The starting design was a 92-residue minibinder that laid two helices against a bacterial YbhB/YbcL family Raf kinase inhibitor-like protein. Structures and outcomes alike came from computation, with nothing measured by experiment.

Target: MDISSPAFNDGGFIPDNYTCTSYNLSPPLKWDDVPAGTESFALICDDPDAPFGTWVHWVIFNIPKDVRSLDENVLKVSHLDNGIMQGINSFGKFGYGGPCPPPGSAHHYFFKLYALDKNLRITGEITGEKLISAIKGHILEETQLVGLYRR

Starting binder: NSNLSPGERRKRRLEEMLASVLDQQDLVKGHKKLLRARYLRMLREQAGGGSLSEREKQEKIQEYKDYMTFHNALQRHLKREKARLKELLRQQ

Predicted starting complex, target first:
Amino acid sequence: MDISSPAFNDGGFIPDNYTCTSYNLSPPLKWDDVPAGTESFALICDDPDAPFGTWVHWVIFNIPKDVRSLDENVLKVSHLDNGIMQGINSFGKFGYGGPCPPPGSAHHYFFKLYALDKNLRITGEITGEKLISAIKGHILEETQLVGLYRR
Amino acid sequence: NSNLSPGERRKRRLEEMLASVLDQQDLVKGHKKLLRARYLRMLREQAGGGSLSEREKQEKIQEYKDYMTFHNALQRHLKREKARLKELLRQQ
Repeated sequence: MDISSPAFNDGGFIPDNYTCTSYNLSPPLKWDDVPAGTESFALICDDPDAPFGTWVHWVIFNIPKDVRSLDENVLKVSHLDNGIMQGINSFGKFGYGGPCPPPGSAHHYFFKLYALDKNLRITGEITGEKLISAIKGHILEETQLVGLYRR
Repeated sequence: NSNLSPGERRKRRLEEMLASVLDQQDLVKGHKKLLRARYLRMLREQAGGGSLSEREKQEKIQEYKDYMTFHNALQRHLKREKARLKELLRQQ
């Protein structure tokens, strides 16, 4: 399973449109080579370079098993039309919150895609840590796309 | 888009810029809130016999202060930009 973006290369810089310096849109994503037995996908975007612990930028889950892409600018709500759900990021908001570091060294932003053997039945607001705990033992395959950003 | 008058295109562009400023304000507020909570937790843990040297603790304190100084300046800038864009939209 491979994840990529039409907007930036793996290990490349994230365009400003997907960061707090501009429109703060979620980037477009696509993936292929999905393992047999996949019932849903989950994705977490995080920055381990943030001070005082990893910063979670995006929690999205229950992506249908036949879906192979997300368009840019996913709506920042807890429930999307096709059964997709989003959790609370480290900014305290649903959906995507882009890179917003102060001037300095580039940070690494990991878009981690998980192919799952089930749909998740989650009530209430979920964080990245709670999502990881809920999918433990249900991950068929994991892949990642790495973006860089600095001011 | 191609069917909009020049005035309608200007207004749409100003509205998009204002929405971006409002979203940036929300991100900065959330960033400061969680960072402050994590910083205060670090201070409590060190007072309870944490593993950081005094130098490492002072480095963490300075890193927090630098982050807050930047985000406070960004908040002031965003407040001015919001006011400017609202005035331009009122004039449309």

The binder's first helix ran from target Cys20, Tyr23 and Asn24 past an aromatic patch formed by target Phe91, Trp55 and Phe52. The second helix covered target Pro51, Pro102 and Pro103, and side chains from both helices surrounded target Phe52. This design was the first reference, meaning the best so far, on which each mutant was built and against which it was compared. Residues below are the binder's unless marked as the target's.

Arg38Asp probably left the binder holding the target far less tightly. In the first helix, Arg38 had rested on target Phe52 and hydrogen-bonded to the backbone of target Gly53 and Thr54. Aspartate is short and cannot donate such bonds, which this starting interface may have depended on. The mutant could not be placed reliably.

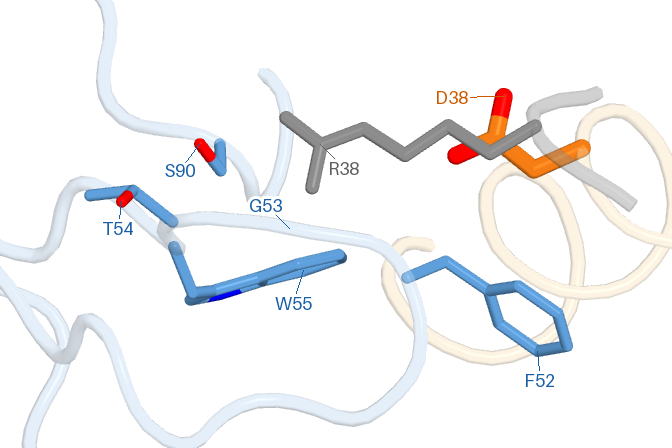
Arg38Asp beside target Phe52, Gly53 and Thr54, with the old side chain gray, the new one orange and target residues blue. The close-ups each come from a single predicted structure, whose polar contacts are dashed; the text goes by what most predictions agree on, which may be fewer bonds.

For binding, Asp23Asn + Asp26Glu + Leu74Phe was predicted to be inferior to the reference. Asp23 had hydrogen-bonded to target Asn24, Asp26 had lain against target Lys93, and Leu74 had only grazed target Arg151. With no dependable model of the complex, the lost charge and the larger side chains could not be assessed separately.

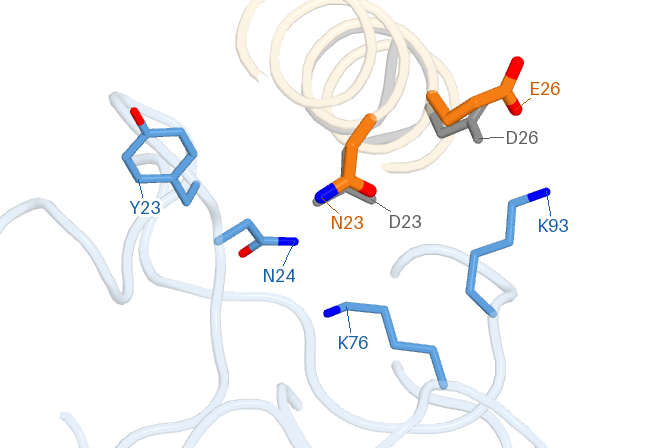
Asp23Asn and Asp26Glu near target Asn24, Lys76 and Lys93.

After Leu27Arg + His31Ile + Tyr64Phe, predicted binding deteriorated sharply. Leu27 had nestled among target Cys20, Phe91 and Gly97, His31 against target Trp55 and Phe91, and Tyr64 against target Phe52. No convincing arrangement emerged. A charge in the leucine's largely nonpolar niche was a plausible cause, though not an isolated one.

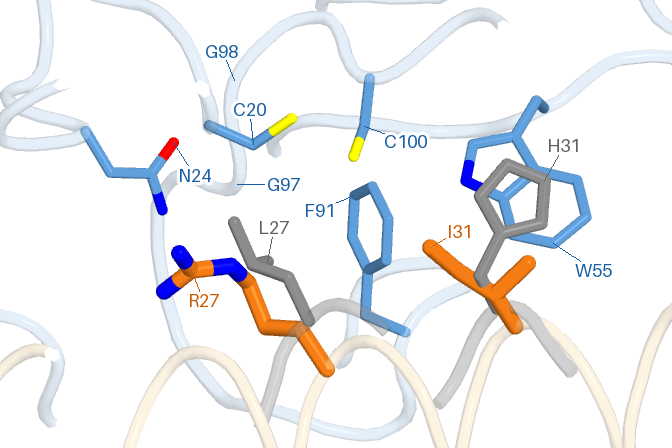
Leu27Arg and His31Ile near target Cys20, Trp55, Phe91 and Gly97.

Leu27Trp alone was expected to make the binder bind far worse, and its placement was uncertain. Tryptophan kept the position hydrophobic, so the likely trouble was an indole too large for the space between target Cys20, Phe91 and Gly97.

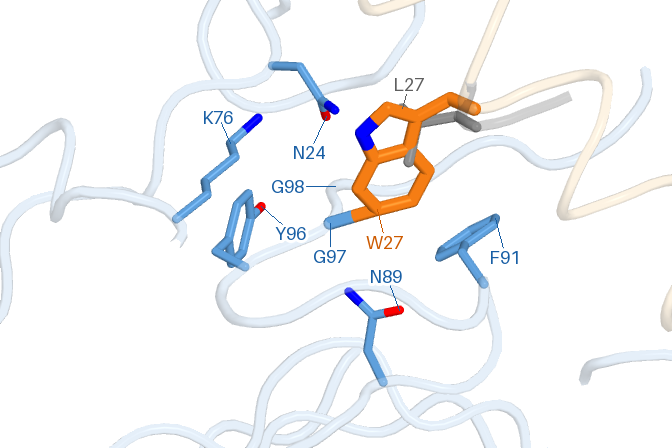
Leu27Trp near target Asn24, Phe91 and Gly97.

The computed verdict on His31Gln + Leu34Asn + Phe70Ser was strongly beneficial. Gln31 kept the histidine's contacts with target Trp55 and Phe91. Asn34 still touched target Trp55, and hydrogen-bonded to the backbone of target Ser90 where leucine had merely leaned on that residue. In the second helix, Ser70 kept target Pro102, gave up target Pro103, and replaced packing against target Arg151 with a hydrogen bond.

Nearby, Gln24 gained a bond to the backbone of target Cys20, and Arg38 reached target Trp55. Giving polar target groups polar partners may have helped, but no single mutation could be credited. This mutant became the reference.

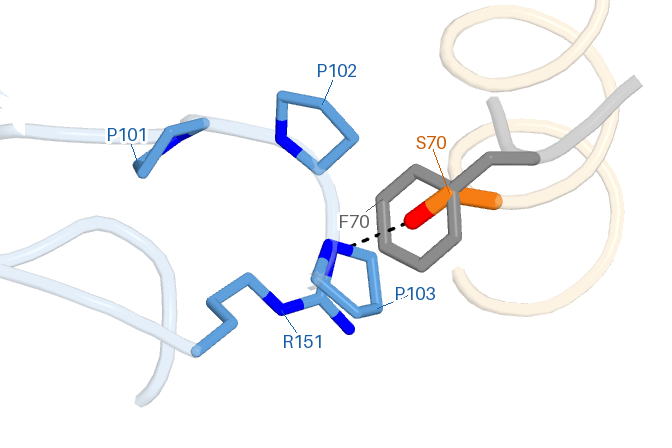
Phe70Ser near target Pro102, Pro103 and Arg151.

According to the prediction, Tyr67Ile made the binder no better or worse at holding the target. Tyr67, in the second helix, had covered target Pro51, Pro101 and Pro102, and isoleucine retained the first and last. Gln31 picked up target Cys100, while Ser70 lost target Pro102. An aliphatic side chain apparently served these prolines about as well as a ring. The reference stayed.

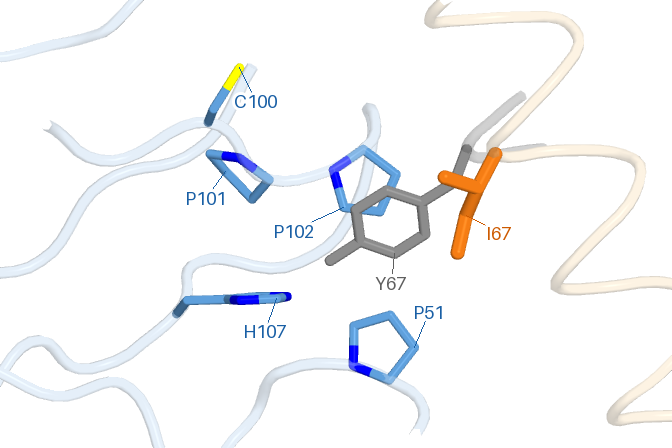
Tyr67Ile near target Pro51, Pro101 and Pro102.

Gln31Glu + Glu63Arg + Tyr67Arg probably weakened binding greatly, and no trustworthy complex was obtained. Gln31 had lain on target Trp55 and Phe91, Glu63 on target Pro51, and Tyr67 across the target prolines. New charges on these nonpolar surfaces may have been costly, though their separate effects were unknown.

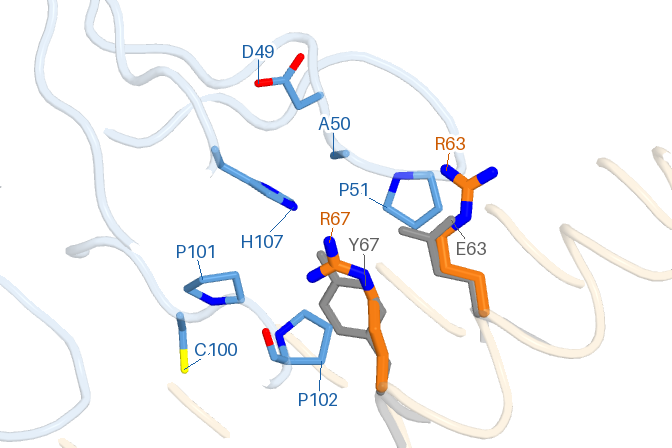
Tyr67Arg and Glu63Arg, laid onto the earlier design's pose, near target Pro51, Pro101 and Pro102.

In predicted binding, Leu27Val was far inferior to the reference. Leucine had touched target Cys20, Asn24, Phe91 and Gly97, whereas the shorter valine reached only target Phe91. Gln24 also lost its bond to the backbone of target Cys20. Together with the tryptophan result, this suggested a niche closely matched to leucine's size and shape.

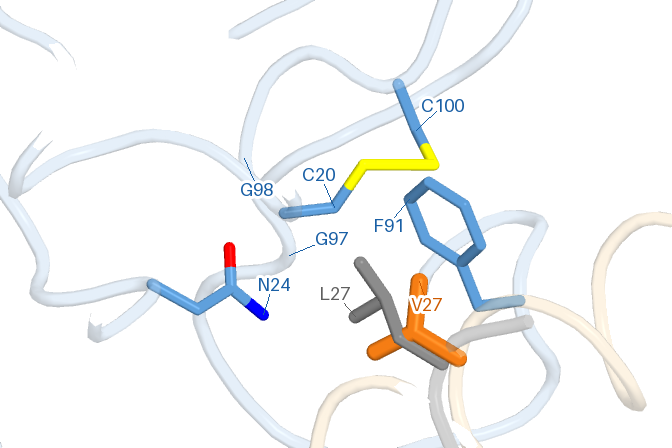
Leu27Val near target Cys20, Asn24, Phe91 and Gly97.

After Gln31Trp + Glu63Asn + Tyr67Phe, modelled binding remained comparable. Trp31 kept target Trp55 and Phe91 and hydrogen-bonded to the backbone of target Cys100, as did His71. Asn63 let go of target Pro51, which Leu35 now touched, and Phe67 retained only target Pro102. Ser70 shifted from target Pro102 to Pro103. Gains and losses seemed to cancel, and the mutations were not kept.

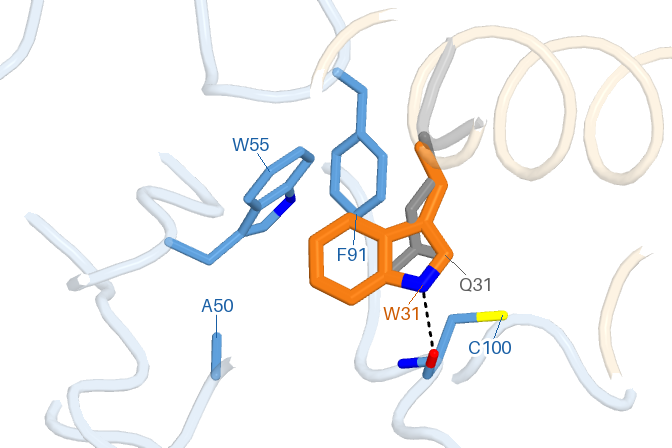
Gln31Trp near target Trp55, Phe91 and Cys100.

Leu27Asp + Asn34Ile + Arg38Thr was expected to bind far worse, and the model settled on no clear arrangement. The mutant put a carboxylate in the leucine's niche, removed the amide bonded to the backbone of target Ser90, and dropped the arginine that had spanned target Phe52 to Trp55. The other results at position 27 made aspartate a suspect, without excluding the other two.

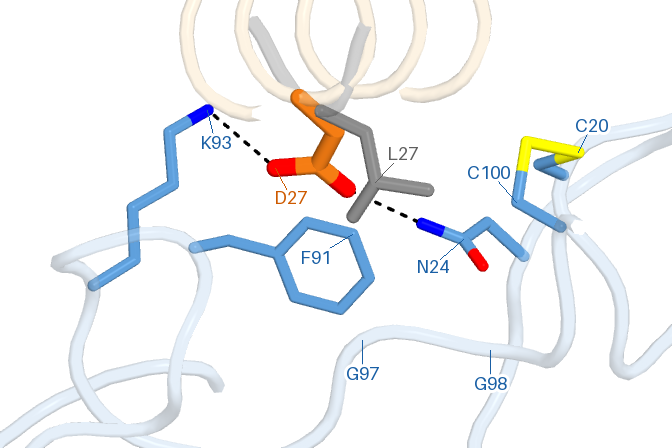
Leu27Asp near target Cys20, Phe91 and Gly97.

The computed verdict on Leu27Phe + Glu63Gln + Tyr67Gln was strongly detrimental. Leu27 had filled the niche by target Phe91, while Glu63 and Tyr67 had shared target Pro51. The mutant's position on the target was unresolved. A poorly fitting ring at 27 would echo tryptophan, but polar glutamine over the prolines could also have contributed.

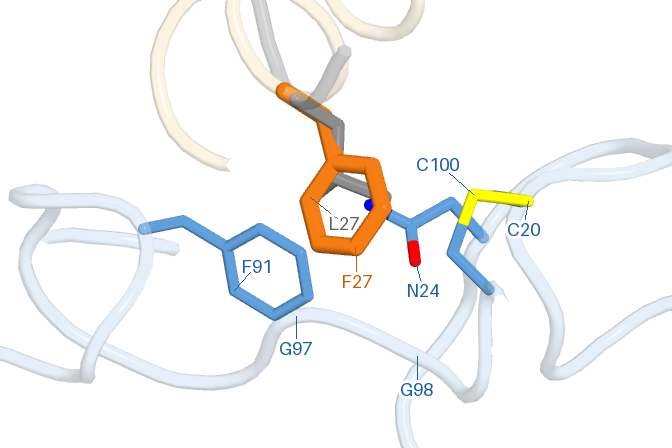
Leu27Phe, laid onto the earlier design's pose, near target Cys20, Phe91 and Gly97.

According to the prediction, Gln31Phe + Tyr67Trp + Ser70Arg made the binder worse at holding the target. Phe31 kept target Trp55 and Phe91, and Trp67 traded target Pro101 for His107. Arg70 stayed on target Pro102 but lost the serine's bond to target Arg151, now a like-charged neighbour. Glu16 gained target Tyr23 as Ser20 lost it, Asp23 lost a salt bridge to target Lys76, and Leu27 left target Gly97. The added bulk may have nudged the binder out of register.

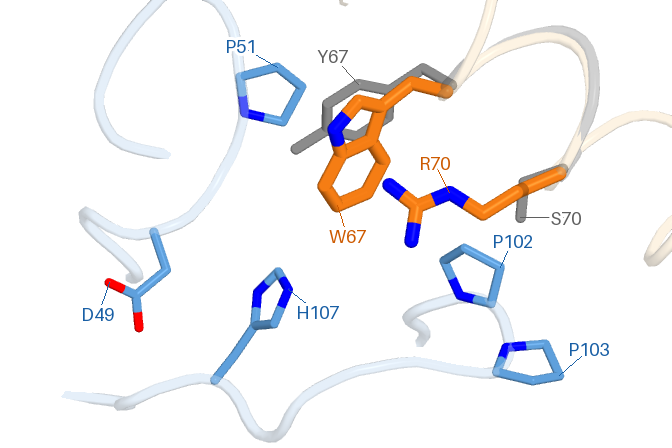
Tyr67Trp and Ser70Arg near target Pro51, Pro102 and His107, with the old binder laid onto the new pose.

Gln24Arg probably left the binder holding the target more tightly. In the first helix, glutamine had touched target Ser22 and bonded to the backbone of target Cys20. Arginine kept both contacts and extended the bonding to the backbone of target Thr21 and Ser22, although Asn34 slipped off target Trp55. A long hydrogen-bond donor appeared well suited to this loop's carbonyls. This mutant became the reference.

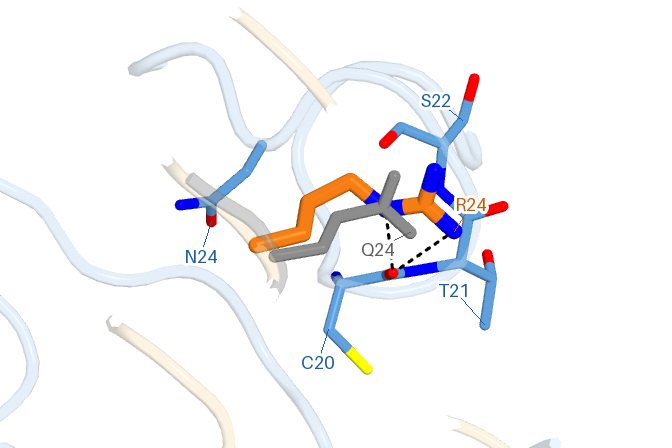
Gln24Arg near target Cys20, Thr21 and Ser22.

For binding, Arg24Glu was predicted to be far inferior to the reference. Glutamate touched target Cys20 and formed a salt bridge with target Arg151, but the backbone bonds to the loop vanished, as did the contacts of Ser20 with target Tyr23 and Asp23 with target Lys76. New contacts from Gln31 to target Cys100 and Asn34 to target Trp55 did not compensate. The loop seemed to need a donor.

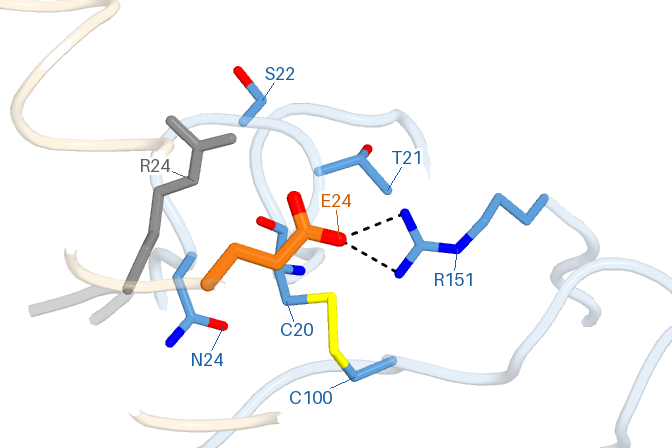
Arg24Glu near target Cys20, Thr21, Ser22 and Arg151.

After Arg38Asp, now made on this later reference, predicted binding remained comparable. Aspartate kept target Phe52 but lost target Trp55 and the hydrogen bonds to target Gly53, Thr54 and Ser90, while Asp66 gained target Pro102. The contacts alone did not explain this tolerance. Perhaps the anchors acquired since the start had made the arginine dispensable. Arg38 was retained.

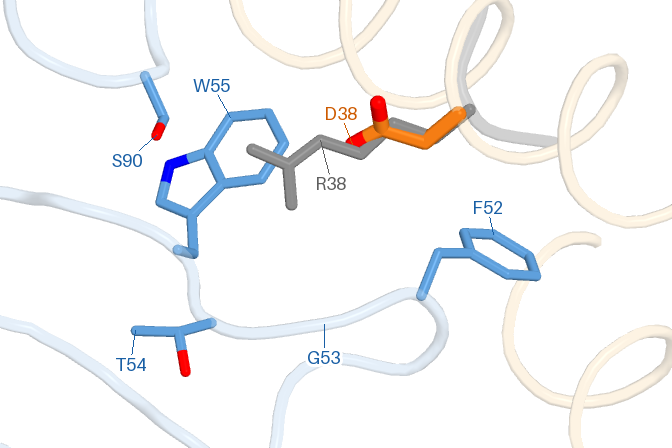
Arg38Asp near target Phe52, Gly53, Thr54, Trp55 and Ser90.

Arg12Gln was expected to make the binder bind no differently. Neither side chain at this first-helix position made lasting contact with the target, so the lost charge presumably mattered little. The reference stayed.

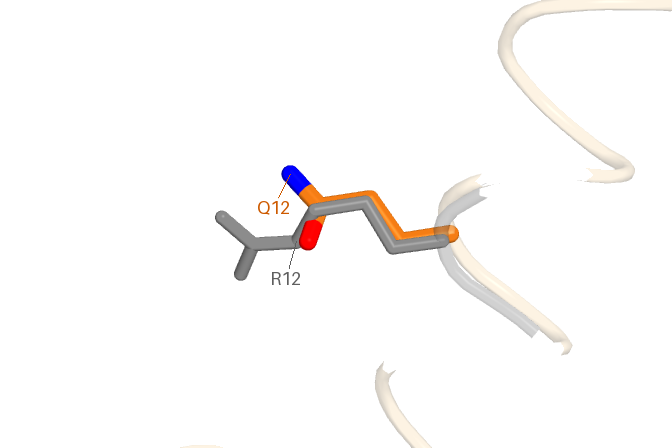
Arg12Gln, with no target residue close enough to be drawn.

The best design overall carried Gln24Arg + His31Gln + Leu34Asn + Phe70Ser. It had a confidently modelled interface and was predicted to bind far better than the start.

Final binder: NSNLSPGERRKRRLEEMLASVLDRQDLVKGQKKNLRARYLRMLREQAGGGSLSEREKQEKIQEYKDYMTSHNALQRHLKREKARLKELLRQQ

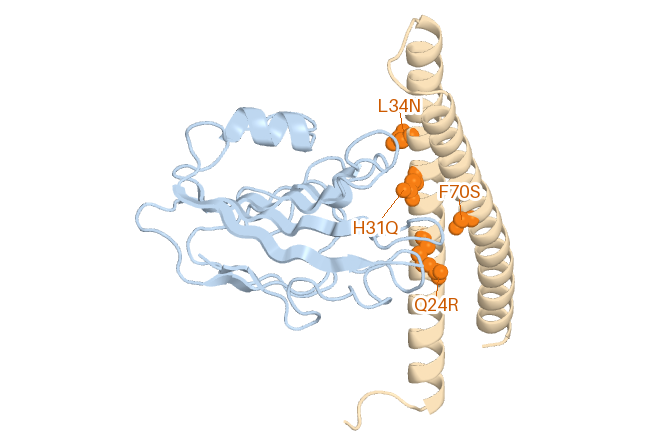
The final complex, with the target pale blue, the binder pale orange and side chains that differ from the start as orange spheres.

Against this target, the predictions favored a close-fitting nonpolar centre flanked by hydrogen bonds, many to loop backbone. Position 27 needed leucine against target Cys20, Phe91 and Gly97, as every mutant replacing it fared far worse. Position 24 favored a long donor, arginine above glutamine, for the backbone of target Cys20 to Ser22. Gln31, Asn34 and Ser70 were favored as a set, meeting target Trp55 and Phe91, the backbone of target Ser90, and target Arg151, respectively.

Leu35, Tyr39, Met42 and Tyr64 enclosed target Phe52, though none was tested alone. Arg38 mattered greatly in the starting design and little in the final one. Position 67 accepted tyrosine or isoleucine over the target prolines. The predictions argued against resizing residue 27, against an acid at 24 and, less certainly because the mutations came in groups, against new charges on the aromatic and proline surfaces.